# Designing a nanobody against a DUF3006 protein

The target is a bacterial DUF3006 domain-containing protein.

Target sequence: MAESIEEGSLVFVADGEDGVGAVRRLLPEENAVIVYIENSGDFLIPASGVRAVHAGKVMLDLDHLSRPVLEAIGRARKSEYPH

Starting nanobody, numbered sequentially along the chain: QLQLVESGGGLVQAGGSLRLSCTASGSMYRAGWFRQGPGKEREFVAVITGDNDSTLYVDSVKGRFTISRDNAKNTLYLQMNSLKSEDTAVYYCAAFTIVETPERYWGKGTRVTVSS

The two are predicted to dock like this:
């Protein structure tokens, strides 16, 4: 673990994009974190769904996330780019 | 303090089903099931959050177990299908209240025995 995940860490899916949310709570026994995703609320993210932690930022690995989480991320990214 | 009471455990044949219930004395913000098998450490089984009914399962139970809840009744469920002998354990309900504390509340457990 190069850097630890902390409550409040901003959560991203791609470099250069705005964050999609923030870490709300660490669940070490579940090997997971709770992430607040903008406009969608709290979601459980398994540790396998975290690609990297760097400079206080958490980067998600979309290949290891459930469909409901992917849909919530998609909604957050659409509001970032409203069209 | 949140009081949690599990029920629904028992003896079942391999391949069978059981439904566990956990009734809480109040609202549960986040709730889940853990289990402790003979000679083993307690392990995470399933968890659900109140905001989105977001769920997570330990890999060994995916596709066989389903966590759910009825917030009007302050009740958490675990539907256990296709049971295997390695599912034999005491199952514990655990929860956090809406009134945030860092501590997790536990039930006393309900025993599940899966025979061959």
């Amino acid at each position: 673990m190069a850097e630890s995940i902390e409550e409040g860490s901003l959560v991203f899916v791609a470099d250069g994009e705005d964050g999609v949310g923030a870490v709300r709570r660490l669940l070490p026994e579940e090997n997971a974190v709770i992430v607040y995703i903008e406009n969608s609320g709290d979601f459980l993210i398994p540790a396998s769904g975290v690609r990297a932690v760097h400079a206080g930022k958490v980067m998600l690995d979309l290949d290891h996330l459930s469909r409901p989480v992917l849909e919530a991320i998609g909604r957050a990214r659409k509001s970032e780019y409203p069209h | 303090q949140l009081q949690l009471v599990e029920s629904g455990g028992g003896l079942v044949q391999a391949g069978g089903s059981l439904r566990l219930s956990c009734t809480a004395s109040g609202s549960m913000y986040r709730a889940g099931w853990f289990r402790q098998g003979p000679g083993k450490e307690r392990e995470f089984v399933a968890v659900i959050t109140g905001d989105n009914d977001s769920t997570l399962y330990v890999d060994s139970v995916k596709g066989r177990f389903t966590i759910s809840r009825d917030n009007a009744k302050n009740t958490l469920y675990l539907q256990m299908n296709s049971l295997k002998s390695e599912d034999t354990a005491v199952y514990y309900c655990a929860a956090f209240t809406i009134v945030e504390t860092p501590e997790r509340y536990w039930g006393k457990g309900t025993r599940v025995t899966v025979s061959s």

Every structure and change in binding described here is computed, not measured.

## Trial 1

Problem: What does the binder change I48→F do?

Solution: Predicted affinity falls, so the starting design remains the current lead. I48 only grazes target L44, and with phenylalanine the binder cannot be placed reliably. So marginal a contact does not explain the loss.

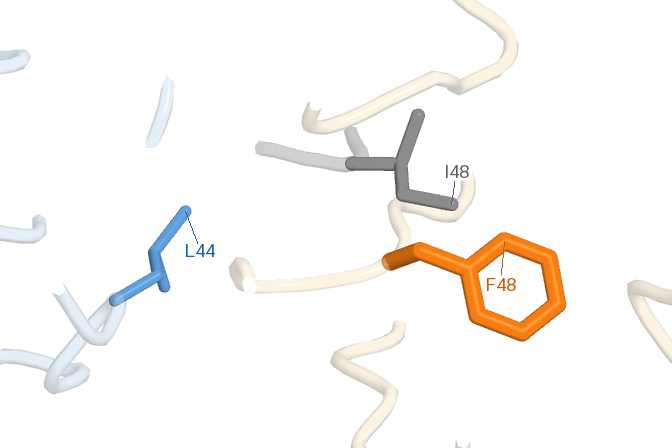
I48→F near target L44, with the old side chain gray, the new one orange and target residues blue. Dashes in these pictures mark polar contacts in a single prediction; the text counts only contacts that most of the models share.

## Trial 2

Problem: How does the binder fare with L56→Y and E100→Y?

Solution: It is predicted to bind more weakly. L56 rests against target L44 and P46, while E100 brushes target R25. With both tyrosines no dependable pose emerges, and neither change can be blamed alone.

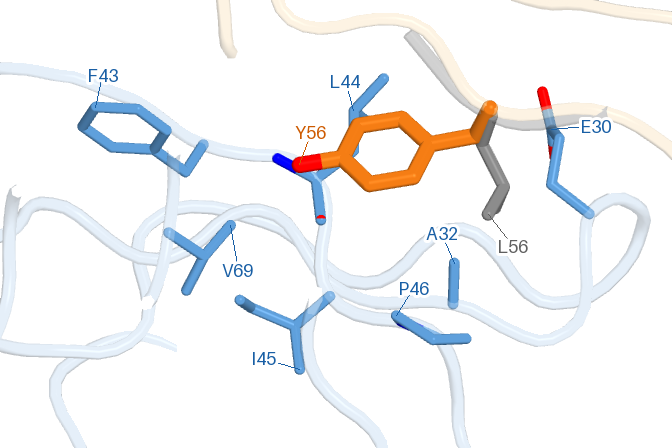
L56→Y, overlaid on the earlier pose, near target A32, L44 and P46.

## Trial 3

Problem: What follows from lengthening a binder side chain with V99→L?

Solution: Predicted affinity holds level, and V99 stays. Valine has no steady partner, whereas leucine lies against target R24 and makes a backbone hydrogen bond to target R25. Added contacts need not mean a better design.

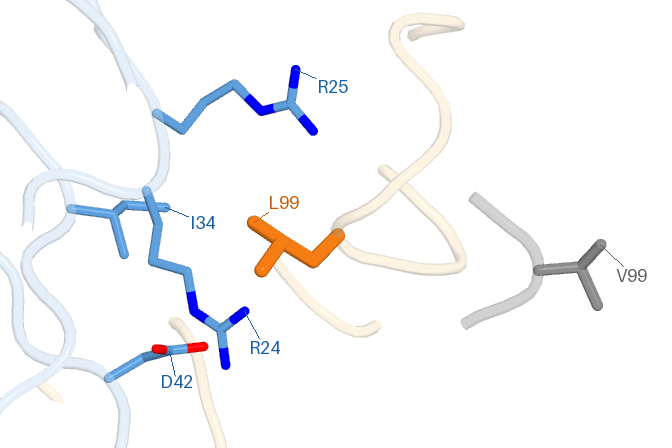
V99→L near target R24 and R25, with the old binder overlaid on the new pose.

## Trial 4

Problem: What if the binder takes on charges through Y29→R and L56→D?

Solution: The modelled interface deteriorates, leaving the pose uncertain. In the current lead, Y29 hydrogen-bonds to target D42 and L56 covers target L44 and P46. Aspartate probably suits that nonpolar patch poorly, though either change could be responsible.

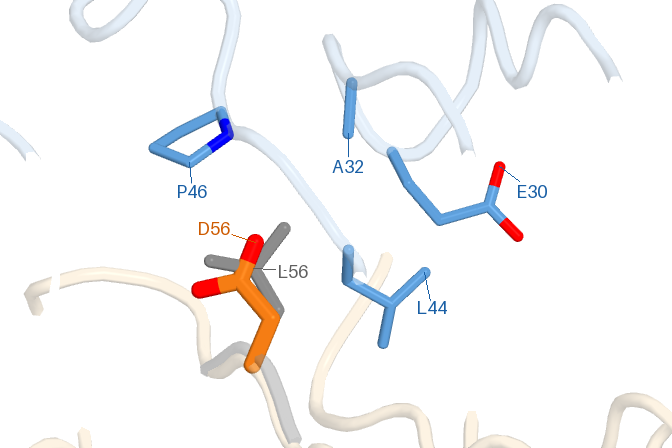
L56→D, overlaid on the earlier pose, near target E30, L44 and P46.

## Trial 5

Problem: Does trimming the binder with T101→A matter?

Solution: Predicted binding is about the same, so T101 stays. Threonine makes no lasting contact here, and alanine only skims target R25.

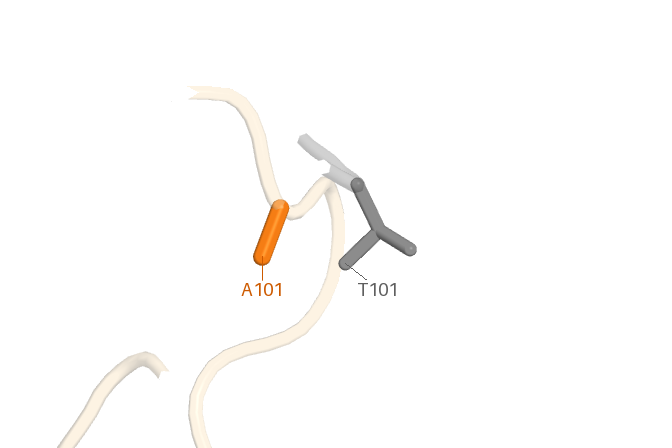
T101→A, with no target residue close enough to draw.

## Trial 6

Problem: What comes of pairing R30→E with T49→I in the binder?

Solution: Predicted affinity rises sharply, and this becomes the current lead. T49 hardly reaches target D42 and L44, but I49 nestles against both, plus I34 and F43, plausibly burying more nonpolar surface. Binder R30 touches target L27 but sits near the similarly positive R25; its replacement, glutamate, also meets a like charge, the target's E30. Elsewhere, target R25 gains packing from binder F96 and a backbone hydrogen bond from binder T101. The credit cannot be divided between the changes.

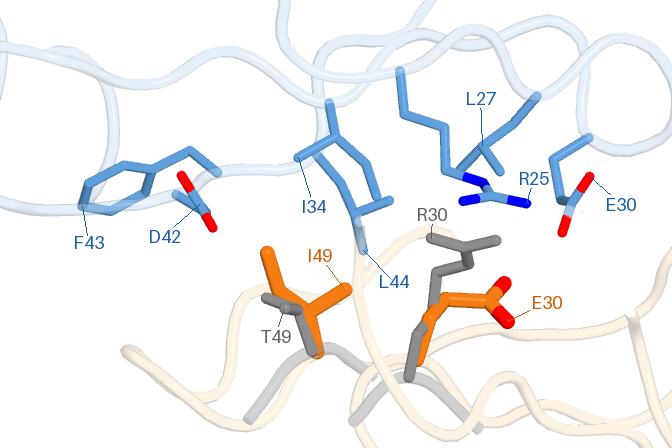
T49→I and R30→E among target R25, L27, E30, I34, D42, F43 and L44.

## Trial 7

Problem: How does the binder respond to L56→I, an exchange of isomers?

Solution: It is a far poorer predicted binder, with no trustworthy pose. Leucine's fit against target L44 and P46 may depend on shape, since isoleucine is similarly nonpolar but branches nearer the backbone.

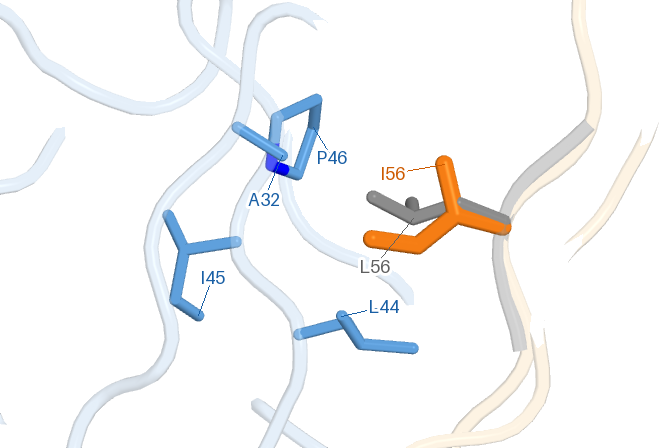
L56→I, overlaid on the earlier pose, beside target L44 and P46.

## Trial 8

Problem: What happens when the binder combines I49→T and T101→A?

Solution: Predicted affinity falls steeply, and the binder's placement becomes unclear. The current lead has I49 against target I34, D42, F43 and L44, and T101 bonded through its backbone to target R25. Alanine retains that backbone, so losing isoleucine is the likelier cause, though it is not isolated.

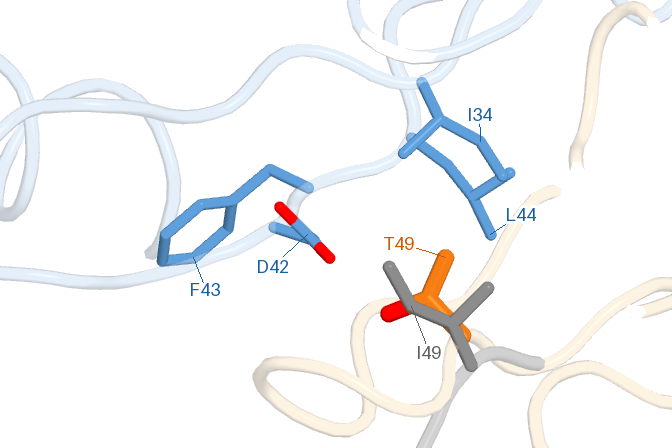
I49→T, overlaid on the earlier pose, among target I34, D42, F43 and L44.

## Trial 9

Problem: What is the effect of E30→I in the binder?

Solution: The modelled interface improves, and I30 joins the current lead. Glutamate sits near the target's own E30, whereas isoleucine settles against target L27 and I34. Relief of repulsion and nonpolar packing probably both help.

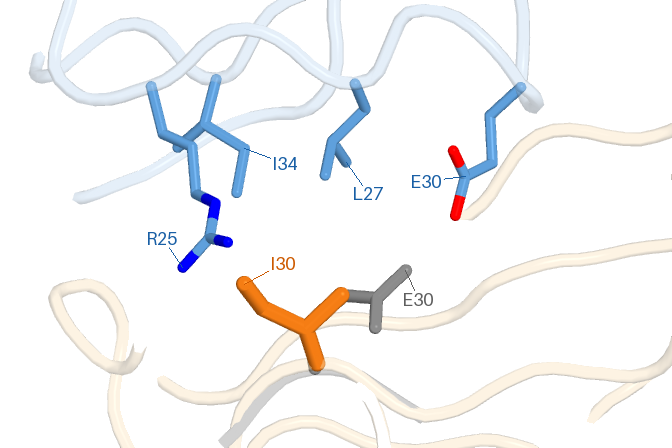
Binder E30→I near target R25, L27, E30 and I34.

## Trial 10

Problem: What does the binder change L56→Y do alone?

Solution: The variant is predicted to bind much more weakly and has no reliable pose. Tyrosine may be too bulky to reproduce leucine's fit on target L44 and P46.

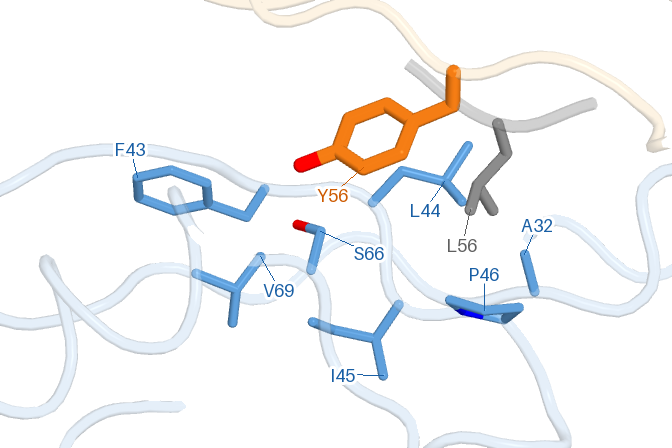
L56→Y near target A32, F43, L44 and P46.

## Trial 11

Problem: And if the binder carries L56→Y together with F96→R?

Solution: The modelled interface deteriorates greatly. Y56 keeps leucine's partners, target L44 and P46, and adds A32, while R96 replaces packing on target R25 with a nearby like charge. Binder V99 shifts from target R25 to I34, and binder E100 gains a backbone hydrogen bond to R25. Trial 10 suggests that tyrosine alone could account for the loss.

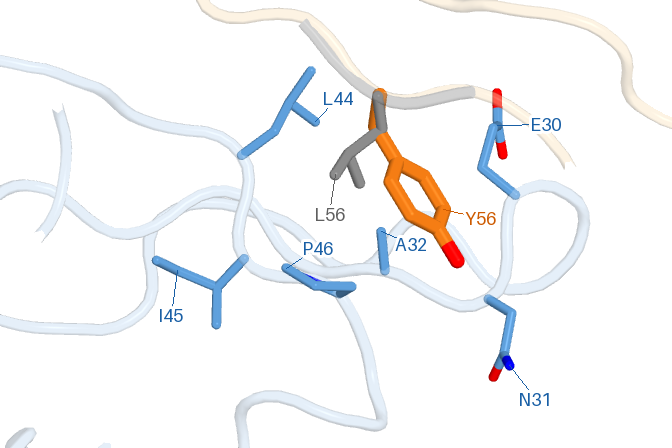
L56→Y beside target A32, L44 and P46.

## Trial 12

Problem: Where does N52→L leave the binder?

Solution: It is a poorer predicted binder. N52 hydrogen-bonds to the backbone of target S40 and D42 and leans on F43. Leucine's side chain cannot form those bonds and scarcely meets S40 and F43, which likely explains the decline.

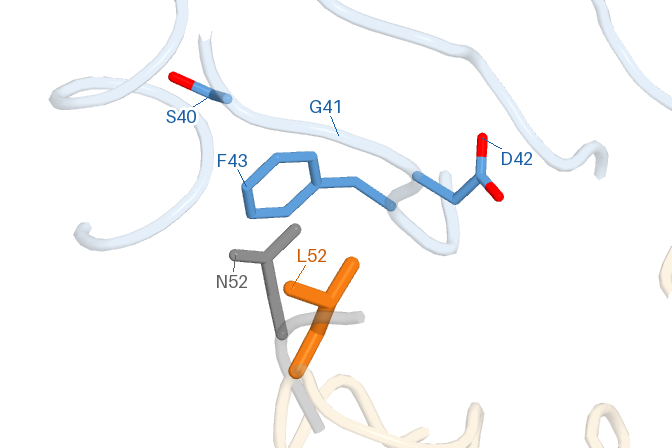
N52→L beside target S40, G41, D42 and F43.

## Trial 13

Problem: What results from shortening a binder acid with E103→D?

Solution: Predicted affinity is essentially unchanged, and E103 stays. Neither side chain engages the target consistently.

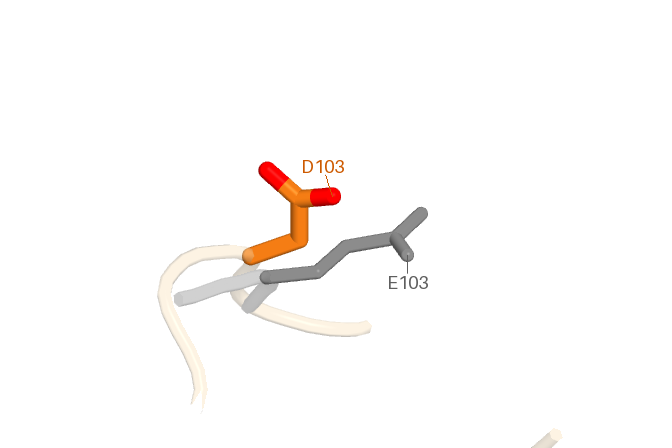
E103→D, with no target residue near enough to show.

## Trial 14

Problem: How does the binder change F96→R behave by itself?

Solution: It is predicted to bind about as tightly, and F96 is retained. Packing on target R25 gives way to a nearby like charge, but binder E100 gains a backbone hydrogen bond to R25, perhaps compensating. This further implicates tyrosine in trial 11.

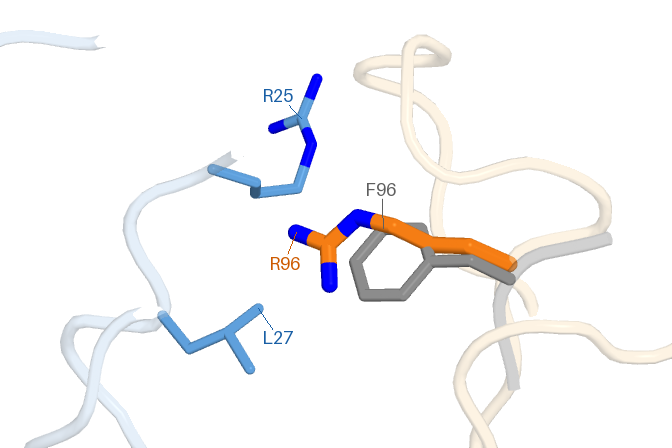
F96→R near target R25 and L27.

## Trial 15

Problem: What do Y29→R and I98→V do to the binder?

Solution: Predicted affinity falls a long way, with no credible pose. Y29 hydrogen-bonds to target D42, while I98 only just reaches target R25. Losing tyrosine seems the likelier cause, even though arginine could in principle pair with aspartate, but the changes are not separated.

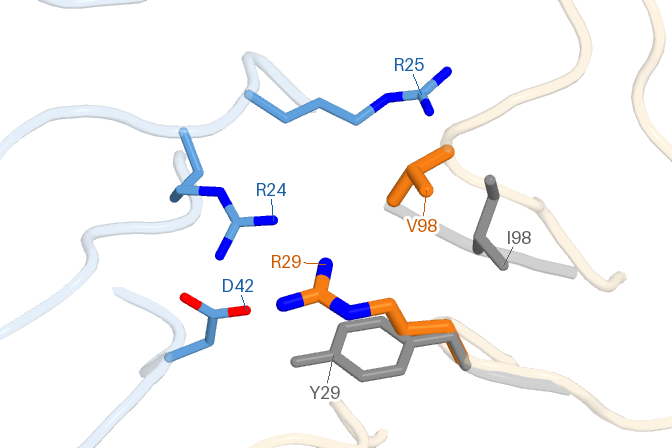
Y29→R and I98→V, overlaid on the earlier pose, near target R24, R25 and D42.

## Trial 16

Problem: What about the binder changes Y29→L and N52→S?

Solution: The result is a much poorer predicted binder whose position is unresolved. Both original residues hydrogen-bond to target D42, and N52 also to target S40. Leucine lacks a hydroxyl and serine may be too short, so either could contribute.

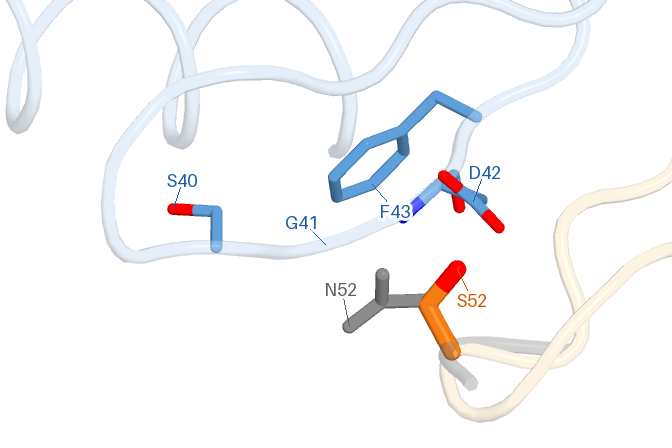
N52→S, overlaid on the earlier pose, beside target S40, D42 and F43.

## Trial 17

Problem: What does T101→A do in the current lead?

Solution: Predicted affinity rises, and the change is kept. Alanine preserves the backbone hydrogen bond to target R25, while binder V99 stops packing against that residue. These contacts do not explain the gain. The same change is neutral in trial 5, so its effect appears to depend on the surrounding design.

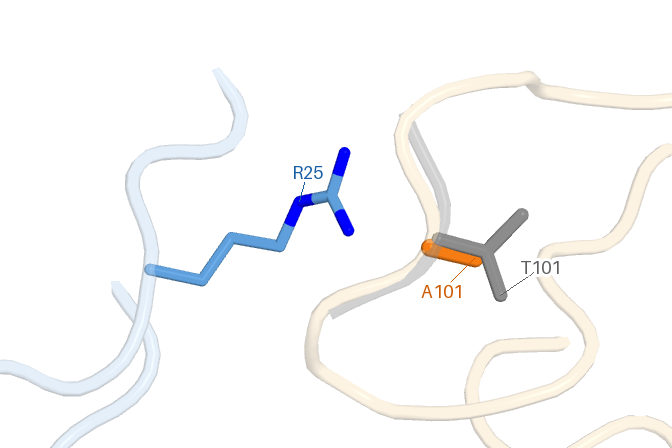
T101→A beside target R25.

## What this target wants

The best design overall carries R30→I, T49→I and T101→A. Its interface is modelled with confidence, and it is predicted to bind far more tightly than the start.

Final sequence: QLQLVESGGGLVQAGGSLRLSCTASGSMYIAGWFRQGPGKEREFVAVIIGDNDSTLYVDSVKGRFTISRDNAKNTLYLQMNSLKSEDTAVYYCAAFTIVEAPERYWGKGTRVTVSS

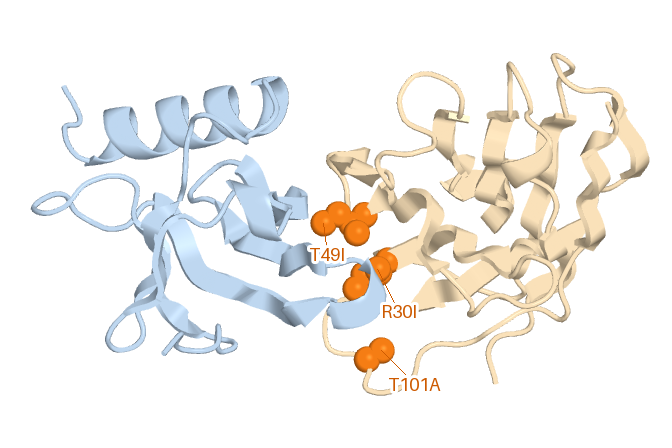
The final complex, with the target pale blue, the binder pale orange and side chains that differ from the start as orange spheres.

The predictions favor aliphatic side chains over the target's nonpolar strand residues: binder I30 on L27 and I34, binder I49 on I34, F43 and L44, and binder L56 on L44 and P46. They also favor alanine at binder position 101.

Polar contacts surround this patch. Binder N52 and S54 bond to the target backbone, binder Y29 bonds to target D42, and binder R42 and R104 form salt bridges with target E29 and E30, respectively. Of these, only N52 is tested alone.

In the binder, the predictions argue against charge at position 30, leucine at 52, and isoleucine or tyrosine at 56. Paired changes also suggest, less firmly, avoiding aspartate at 56, threonine at 49 and the loss of Y29.